Engineer: The starting design is an antibody Fv against a Flavobacteriaceae hydrolase.

Target: MEKNQVYHDTISNLRDEVLALSEFKLDHTEAALSYFEDRGYKVSELIPFIKDEIYELNVMKGEEHPLIPYASMTGGKMLINSIRLLNHKWIIANFSDGKYWGELLIGYEITEDEQLKFKLIDSFLYPTQ

Starting design: VH: EVQLVESGGGLVQPGGSLRLSCAASGFTLRGYIMHWVRQAPGKGLEWVAATDPEHGLTTYADSVKGRFTISADTSKNTAYLQMNSLRAEDTAVYYCARYASTTTTYFEYWGQGTLVTVSS VL: DIQMTQSPSSLSASVGDRVTITCRASQSIDDFLAWYQQKPGKAPKLLIYSADNLQSGVPSRFSGSRSGTDFTLTISSLQPEDFATYYCQQYYNGLTFGQGTKVEIK

Here is the predicted structure of the unmutated complex.
């Protein structure tokens, strides 16, 4: 009885936490899913595709990252290292050079001719403490 | 017409302290990472320290950590290098330098340098 | 740390000579390499960035190239104003300079 009640309470608490943590995710936002599905896209395939396209920006030739507006203080390259699609318009990403890090707010769209485009909306660097 | 002008060099005894200044003109210092690079007499260039005044970030070469402090006063458009516990091997011409842009990491702009001599 | 080994440490050349200076990185640094010219009593002057891009206002007789971790600065026809010390600098991880190459009048 006591062990079974603790397991059920734990499962219920974990489910509530998962629901809260799923807020602001494209694949858990019905209106954003409908936006893409109404246009013929399968969101389960679109999300990894968009993430891969963003990660490919890390390996573009040149010193400058097309979406990261900061130079490293000790040389090197700022790279995007995590990505979450929030909805059908916005992406949040983390970036770092291994010592300093920050966040990007990225706008995206798939045009009528099926071209994926990104635009930096805003960004910041975290202080070192 | 970016210009960097260092000052504050001089003769100091080992264990002493000295403060260098880098007065910037032709740009707003707050938006750029500022650096100090030094050159011992007859030797090559060595990076010393950097500051990002806008984001309050600093970093140092291992050879100067704990002894040197880089800072900036954005209202005076000036960067500083506070040098404490000076040693003979700190004898050098000290240049301030700025990256070519806010997104590149090679030095286009340099001051004329200021000589620091540490000897007894 | 990434070490930059520059060679030769000095060379003697005549006006009109082709001069080649090399810099080797201890590990891969992609194209993140700059070349600087320094005359006595003066600050370094940027010549080349990204291994082979000529800085604005630098004469076309200067060029840079890369083969793996080996980088080369070439002066195709040395001029009197080119007698100076040349430094490479990597900016891939940290900011490390080569020890310099002094180019002298023969």
């Amino acid at each position: 009885m006591e062990k079974n009640q603790v397991y059920h309470d734990t499962i219920s608490n974990l489910r509530d936490e998962v629901l809260a943590l799923s807020e602001f995710k494209l694949d858990h936002t019905e209106a954003a899913l409908s936006y893409f599905e109404d246009r013929g896209y399968k969101v389960s395939e679109l999300i990894p595709f968009i993430k891969d396209e963003i990660y490919e920006l890390n390996v573009m030739k040149g010193e400058e990252h097309p979406l990261i507006p900061y130079a490293s203080m000790t040389g090197g390259k700022m790279l995007i290292n995590s990505i979450r699609l929030l909805n059908h318009k916005w992406i949040i990403a983390n970036f770092s050079d291994g010592k300093y890090w920050g966040e990007l707010l990225i706008g995206y769209e798939i045009t009528e001719d099926e071209q994926l485009k990104f635009k930096l909306i805003d960004s910041f660097l975290y202080p070192t403490q | 017409e970016v210009q960097l002008v260092e000052s504050g060099g001089g003769l100091v005894q080992p264990g002493g302290s000295l403060r260098l200044s880098c007065a910037a003109s032709g740009f707003t210092l707050r938006g750029y990472i500022m650096h100090w690079v030094r050159q011992a007499p007859g030797k090559g260039l060595e990076w010393v320290a950097a500051t990002d005044p806008e984001h309050g970030l600093t970093t140092y070469a291992d050879s100067v950590k704990g002894r040197f402090t880089i800072s900036a006063d954005t209202s005076k458009n000036t960067a500083y290098l506070q040098m404490n516990s000076l040693r003979a091997e700190d004898t050098a011409v000290y240049y301030c330098a700025r990256y070519a842009s806010t997104t590149t990491t090679y030095f286009e702009y340099w001051g004329q340098g200021t000589l620091v001599t540490v000897s007894s | 740390d990434i070490q930059m080994t520059q060679s030769p440490s000095s060379l003697s050349a005549s006006v009109g000579d082709r001069v080649t200076i090399t810099c080797r990185a201890s590990q891969s640094i992609d194209d993140f390499l700059a070349w600087y010219q320094q005359k006595p009593g003066k600050a370094p002057k940027l010549l080349i960035y990204s291994a082979d891009n000529l800085q604005s206002g630098v004469p076309s007789r200067f060029s840079g190239s890369r083969s793996g971790t080996d980088f080369t600065l070439t002066i195709s026809s040395l001029q009197p104003e080119d007698f100076a010390t040349y430094y490479c600098q990597q900016y891939y991880n940290g900011l490390t300079f080569g020890q310099g190459t002094k180019v002298e009048i023969k």

How does it sit?

Analyst: The structures are modelled, so every binding effect is a prediction rather than a measurement. Numbering is sequential along each chain; binder residues carry VH or VL, and unlabelled residues are the target's. Both CDR3 loops meet the target loop from Glu63 to Lys77, often through backbone hydrogen bonds. CDR-H2 covers Tyr70, Met73 and Leu125.

Engineer: VH Asp52 only grazes Met73 and Leu125. Does phenylalanine in its place weaken or strengthen the association?

Analyst: Neither, in the prediction, so aspartate stays. The ring rests against Tyr70, Met73 and Leu125, but VH Ala50 loses Met73.

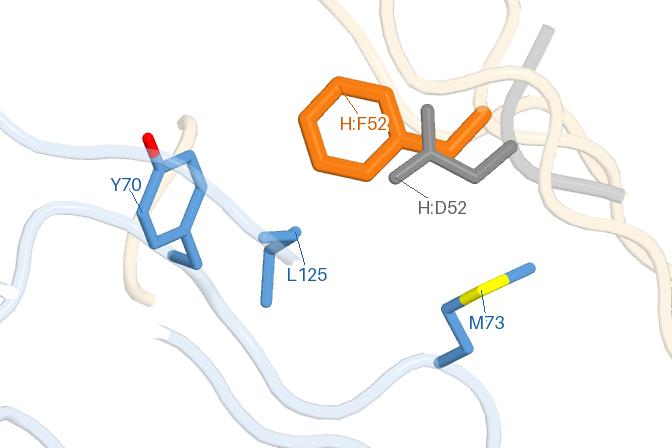
Phenylalanine (orange) in place of VH Asp52 (gray), with the target's Tyr70, Met73 and Leu125 (blue). Dashes in these pictures mark polar contacts in a single prediction; the discussion ignores those that don't recur across predictions.

Engineer: VH Thr103 hydrogen-bonds to Glu64 and touches Pro69; VH Thr105 touches Ala71, Ser72 and Gly75. What do lysine in place of VH Thr103 and serine in place of VH Thr105 do to binding?

Analyst: They strengthen predicted binding, and both carry forward. Lysine hydrogen-bonds to the His65 backbone and serine to the Ser72 backbone. This candidate alone cannot separate their effects.

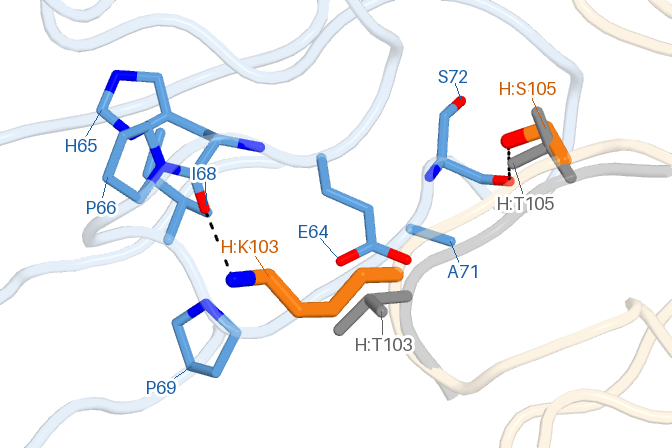
Lysine and serine in place of VH Thr103 and VH Thr105, with Glu64, His65 and Ser72.

Engineer: Besides that bond, VH Lys103 touches Glu64 and Pro69. Would threonine back in its place make a stronger or weaker candidate?

Analyst: Neither; it is predicted to be equivalent, and lysine stays. Threonine regains the Glu64 hydrogen bond. The earlier gain therefore probably comes from VH Ser105, whose smaller side chain may fit the loop better.

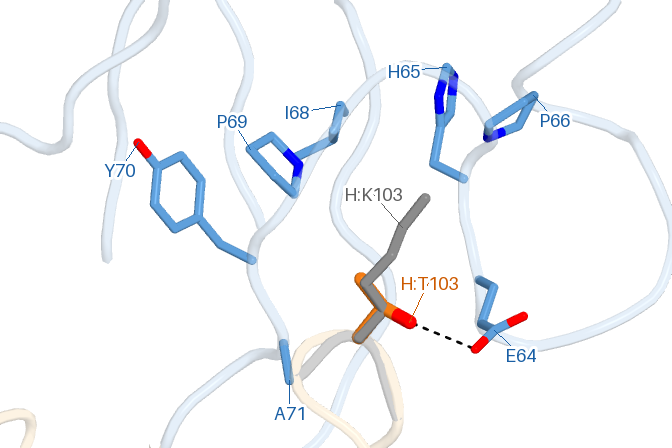
Threonine in place of VH Lys103, with Glu64, His65 and Pro69.

Engineer: VH His55 lies against Tyr70 and Leu125. Is binding gained or reduced with phenylalanine in its place?

Analyst: Gained, by prediction, and the substitution is kept. Phenylalanine holds both contacts and adds Phe124, so a less polar ring seems to suit this hydrophobic patch.

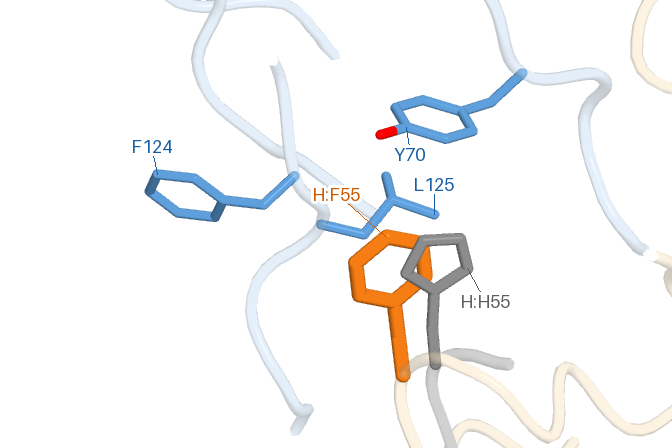
Phenylalanine in place of VH His55, with Tyr70, Phe124 and Leu125.

Engineer: VL Tyr92 shares a backbone hydrogen bond with Gly76. I'm curious whether leucine in its place holds the target more firmly than the best design so far.

Analyst: No, about as firmly in the model, so tyrosine stays. The bond survives, as one between backbones can when a side chain changes.

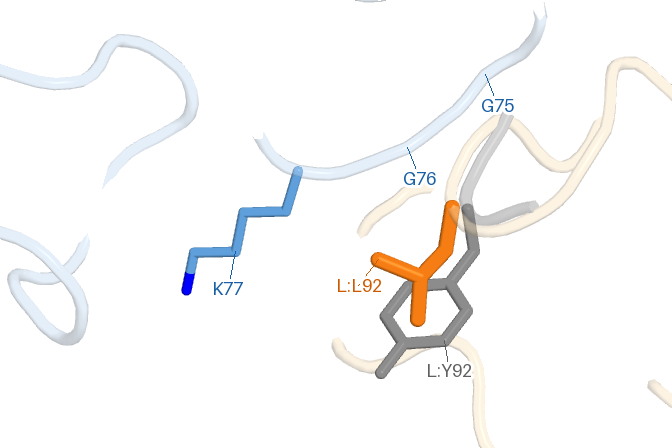
Leucine in place of VL Tyr92, with Gly75, Gly76 and Lys77.

Engineer: VH Asp52 still scarcely reaches Met73 and Leu125. Does phenylalanine in its place now weaken or strengthen the association?

Analyst: It strengthens the computed association and is kept. The ring again meets Tyr70, Met73 and Leu125, and VH Thr102 gains a hydrogen bond to the Pro69 backbone. Since this substitution makes no difference in the starting design, context appears to matter: perhaps it now forms a hydrophobic cluster with VH Phe55, though CDR-H3 also differs.

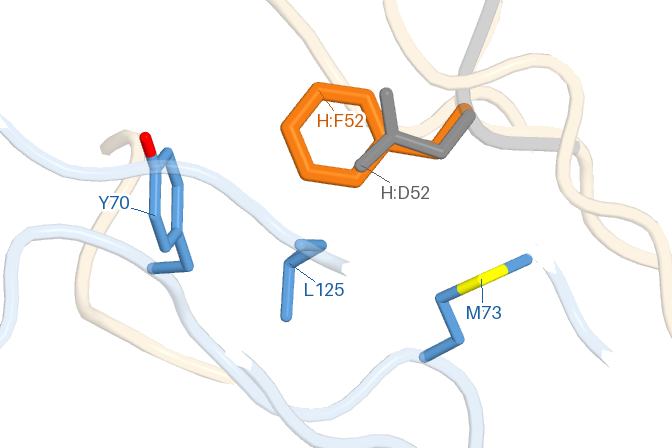
Phenylalanine in place of VH Asp52, with Tyr70, Met73 and Leu125.

Engineer: VH Tyr106 touches Glu63. VL Asn93 skims Thr74 through Gly76, VL Gly94 bonds to the Thr74 backbone, and VL Leu95 touches Thr74 and Gly75. What do histidine, tyrosine, leucine and phenylalanine in their respective places do to binding?

Analyst: They strengthen modelled binding, and all four carry forward. VH His106 hydrogen-bonds to Glu63, VL Tyr93 and VL Leu94 lean on Thr74, and VL Phe95 adds Met73. Fuller enclosure of the loop may explain it, but this candidate singles out no substitution.

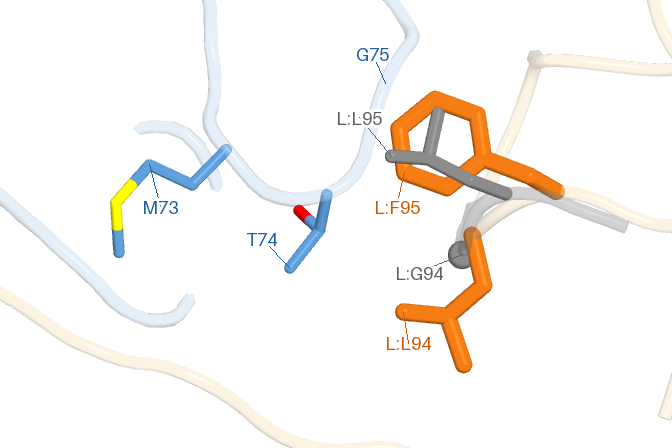
Leucine and phenylalanine in place of VL Gly94 and VL Leu95, with Met73, Thr74 and Gly75.

Engineer: VL Phe32 touches Glu63, Gly76 and Lys77, while VL Leu94 holds Thr74. Would isoleucine and phenylalanine in their respective places make a stronger or weaker candidate?

Analyst: Neither, the prediction suggests, and they are not adopted. Isoleucine keeps only Gly76, while phenylalanine preserves the Thr74 contacts. The contacts don't explain why the losses cost so little.

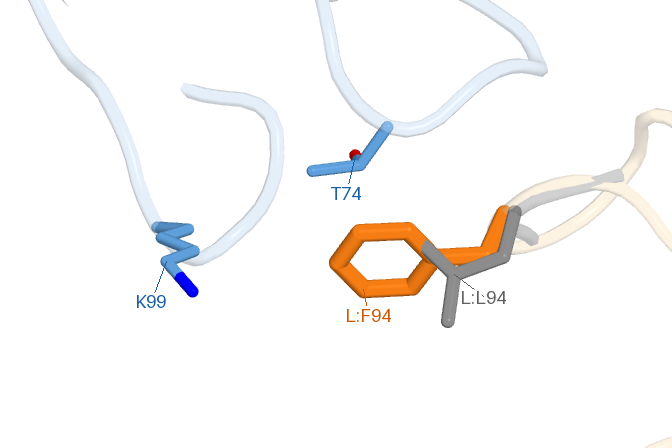
Phenylalanine in place of VL Leu94, with Thr74 and Lys99.

Engineer: VH Phe55 covers Tyr70, Phe124 and Leu125. Is binding gained or reduced with leucine in its place?

Analyst: Reduced, as computed, so phenylalanine stays. Leucine touches Leu125 and Pro127 but loses both aromatic partners. Hydrophobicity alone seems insufficient without the ring's reach and flat face.

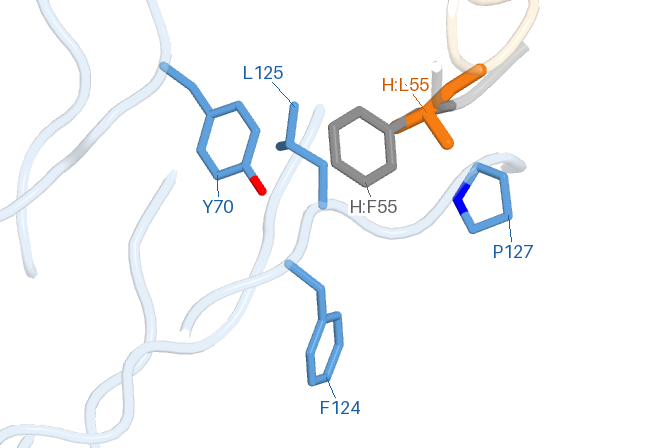
Leucine in place of VH Phe55, with Tyr70, Phe124, Leu125 and Pro127.

Engineer: Take leucines in place of VH Phe55 and VL Phe32, whose contacts we know. Add aspartate in place of VH Ile33, which touches Ala71 and Met73, and tryptophan in place of VL Tyr91, which hydrogen-bonds to Glu63 and Gly76. Is the target held more firmly?

Analyst: No, far less firmly by prediction, and the set is dropped. No reliable binding arrangement emerges, so new contacts are unknown. A charge beside Met73 could be costly, but the blame cannot be apportioned.

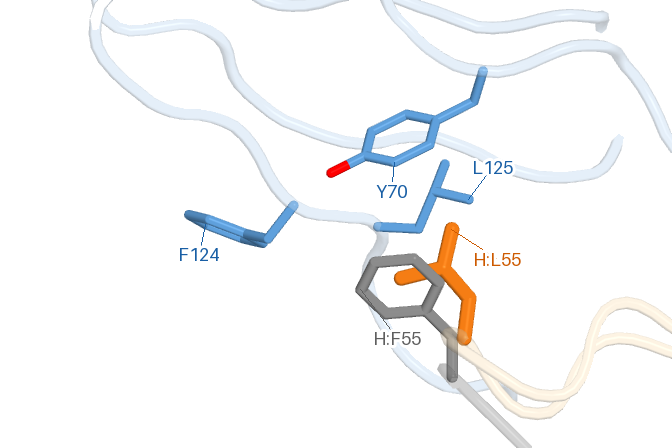
Leucine in place of VH Phe55, overlaid on the earlier design's pose, with Tyr70, Phe124 and Leu125.

Engineer: VH Thr104 touches Glu63 and Glu64, VH His106 bonds to Glu63, and VL Tyr93 and VL Leu94 touch Thr74. Do arginine, tyrosine, isoleucine and glycine in their respective places weaken or strengthen the association?

Analyst: They weaken the predicted association and are discarded. Arginine forms a salt bridge with Glu64, but the histidine's hydrogen bond goes, and both VL positions lose their packing against Thr74. Those losses may outweigh the charge pair.

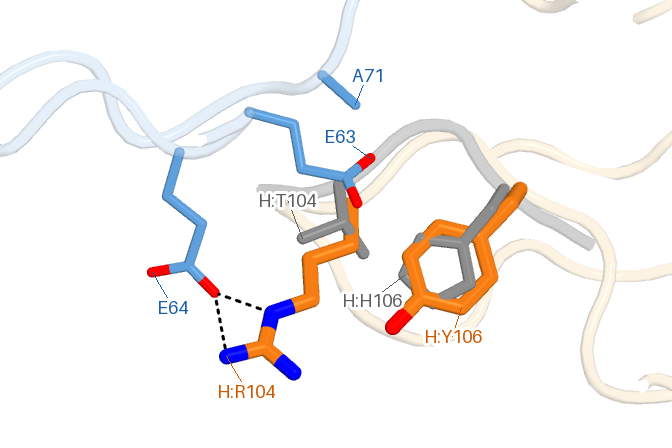
Arginine and tyrosine in place of VH Thr104 and VH His106, with Glu63 and Glu64.

Engineer: VH Thr51 grazes Met73, and VH Leu57 touches Met73, Tyr100, Leu125 and Pro127. VH Thr102 bonds to the Ala71 backbone, and VH Lys103 touches Glu64 and Pro69. What do isoleucine, tyrosine, leucine and isoleucine in their respective places do to binding?

Analyst: They weaken computed binding, so none is kept. VH Tyr57 bonds to the Tyr126 backbone but loses Leu125, VH Ile103 adds Tyr70, and VH Phe55 loses Phe124. Disturbance of the hydrophobic patch is one possible cause.

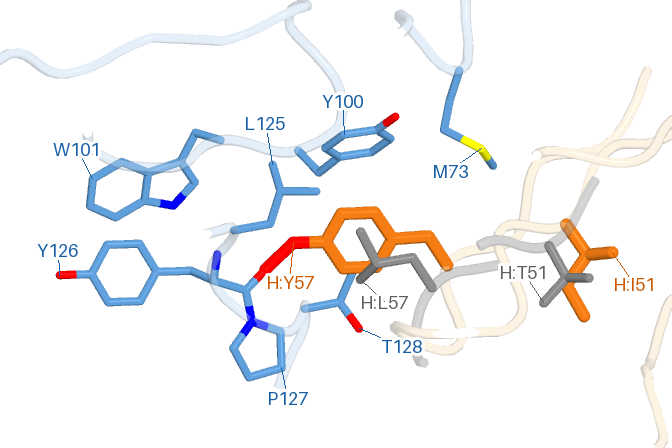
Isoleucine and tyrosine in place of VH Thr51 and VH Leu57, with Met73, Tyr100 and Tyr126.

Engineer: VL Tyr93 rests on Thr74. Would glutamate in its place make a stronger or weaker candidate?

Analyst: Neither; expected binding is similar, and tyrosine stays. Glutamate hardly reaches Thr74, suggesting that this contact contributes little.

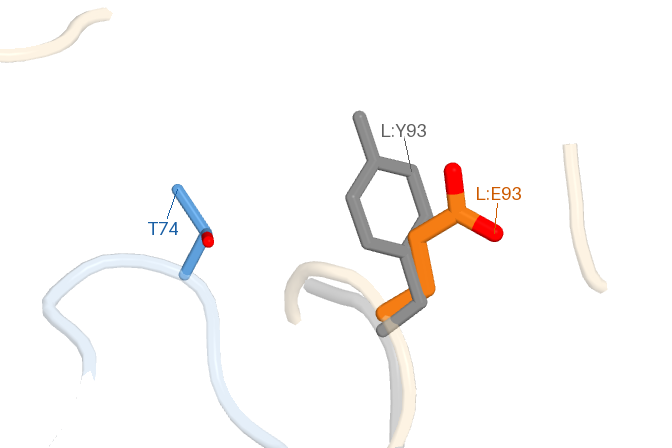
Glutamate in place of VL Tyr93, with Thr74.

Engineer: VH Ile33 sits against Ala71 and Met73. Is binding gained or reduced with leucine in its place?

Analyst: Reduced, in the model, so isoleucine stays. Leucine keeps Met73 but loses Ala71. The two side chains are the same size, so branching probably decides the fit.

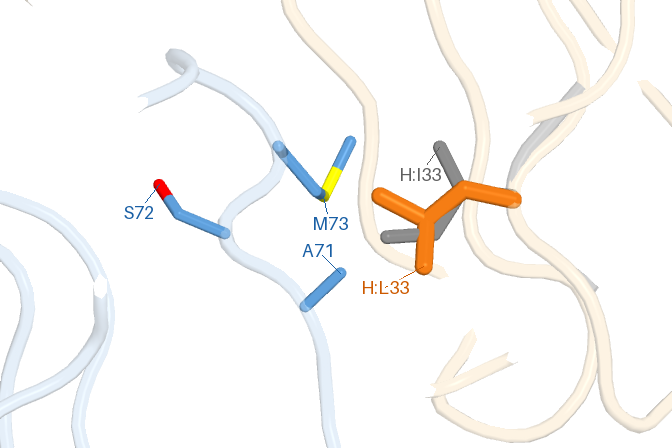
Leucine in place of VH Ile33, with Ala71, Ser72 and Met73.

Engineer: VL Phe95 spans Met73, Thr74 and Gly75. I'm curious whether leucine in its place holds the target more firmly than the best design so far.

Analyst: No, less firmly by prediction, so phenylalanine stays. Leucine reaches only Thr74. This lone reversal suggests that the ring's wider coverage contributes to the earlier group's gain.

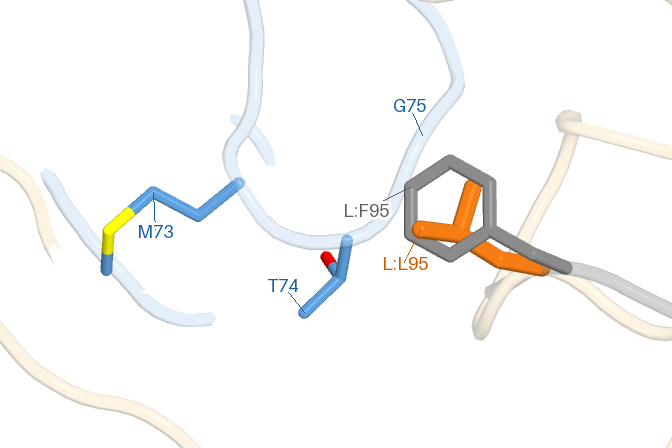
Leucine in place of VL Phe95, with Met73, Thr74 and Gly75.

Engineer: VH Ala50 grazes Met73, and VH Tyr99 touches Ala71 and bonds to Ser72. VH Ser105 touches Gly75 and bonds to Glu63 and Gly76, while VL Tyr93 touches Thr74. Do isoleucine, histidine, arginine and glutamine in their respective places weaken or strengthen the association?

Analyst: They greatly weaken the predicted association and are dropped. Isoleucine meets Met73 and arginine reaches Ala71 and Ser72, but histidine makes no lasting contact and glutamine only skims the loop. VH Ile33 also loses both partners. Disrupted central packing is plausible, with no single substitution isolated.

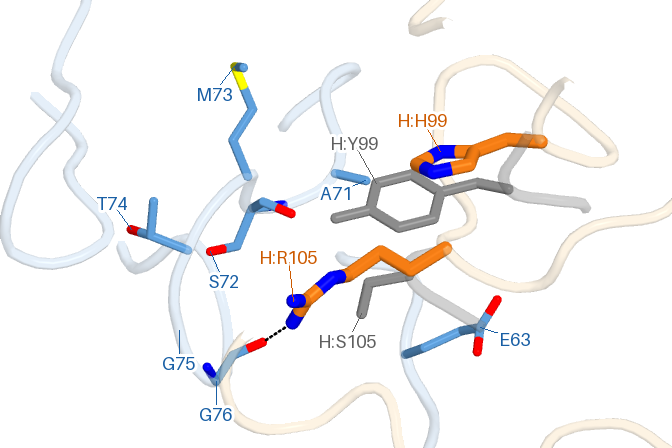
Histidine and arginine in place of VH Tyr99 and VH Ser105, with Glu63, Ala71, Ser72 and Gly76.

Engineer: Which design is best overall?

Analyst: This one: VH: EVQLVESGGGLVQPGGSLRLSCAASGFTLRGYIMHWVRQAPGKGLEWVAATFPEFGLTTYADSVKGRFTISADTSKNTAYLQMNSLRAEDTAVYYCARYASTKTSHFEYWGQGTLVTVSS VL: DIQMTQSPSSLSASVGDRVTITCRASQSIDDFLAWYQQKPGKAPKLLIYSADNLQSGVPSRFSGSRSGTDFTLTISSLQPEDFATYYCQQYYYLFTFGQGTKVEIK

It carries VH Phe52, VH Phe55, VH Lys103, VH Ser105, VH His106, VL Tyr93, VL Leu94 and VL Phe95. Its predicted binding is far better than the starting design's, and its interface is confidently modelled.

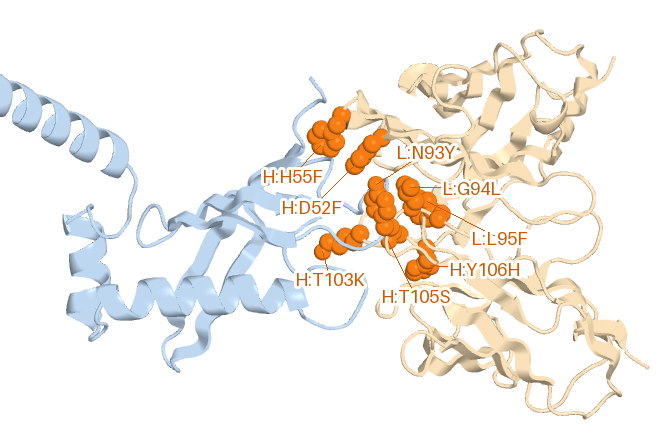
The final complex, target pale blue and binder pale orange, with side chains that differ from the start as orange spheres.

Engineer: What does this target want from a binder?

Analyst: The predictions favor phenylalanines together at VH positions 52 and 55, covering Tyr70, Met73, Phe124 and Leu125. Along Ala71 to Gly75, they favor branched VH Ile33, aromatic VL Phe95 and probably small VH Ser105. VH Leu57 and VH Tyr99 add packing, and VH His106, VL Ser50 and VL Tyr91 offer Glu63 hydrogen bonds, though their individual worth is untested. VH position 103 and VL positions 92 and 93 tolerate some change.

The predictions disfavor leucine at VH positions 33 and 55 or VL position 95, and combined substitutions that disturb the packing around Ala71 and Met73, even when they add contacts elsewhere.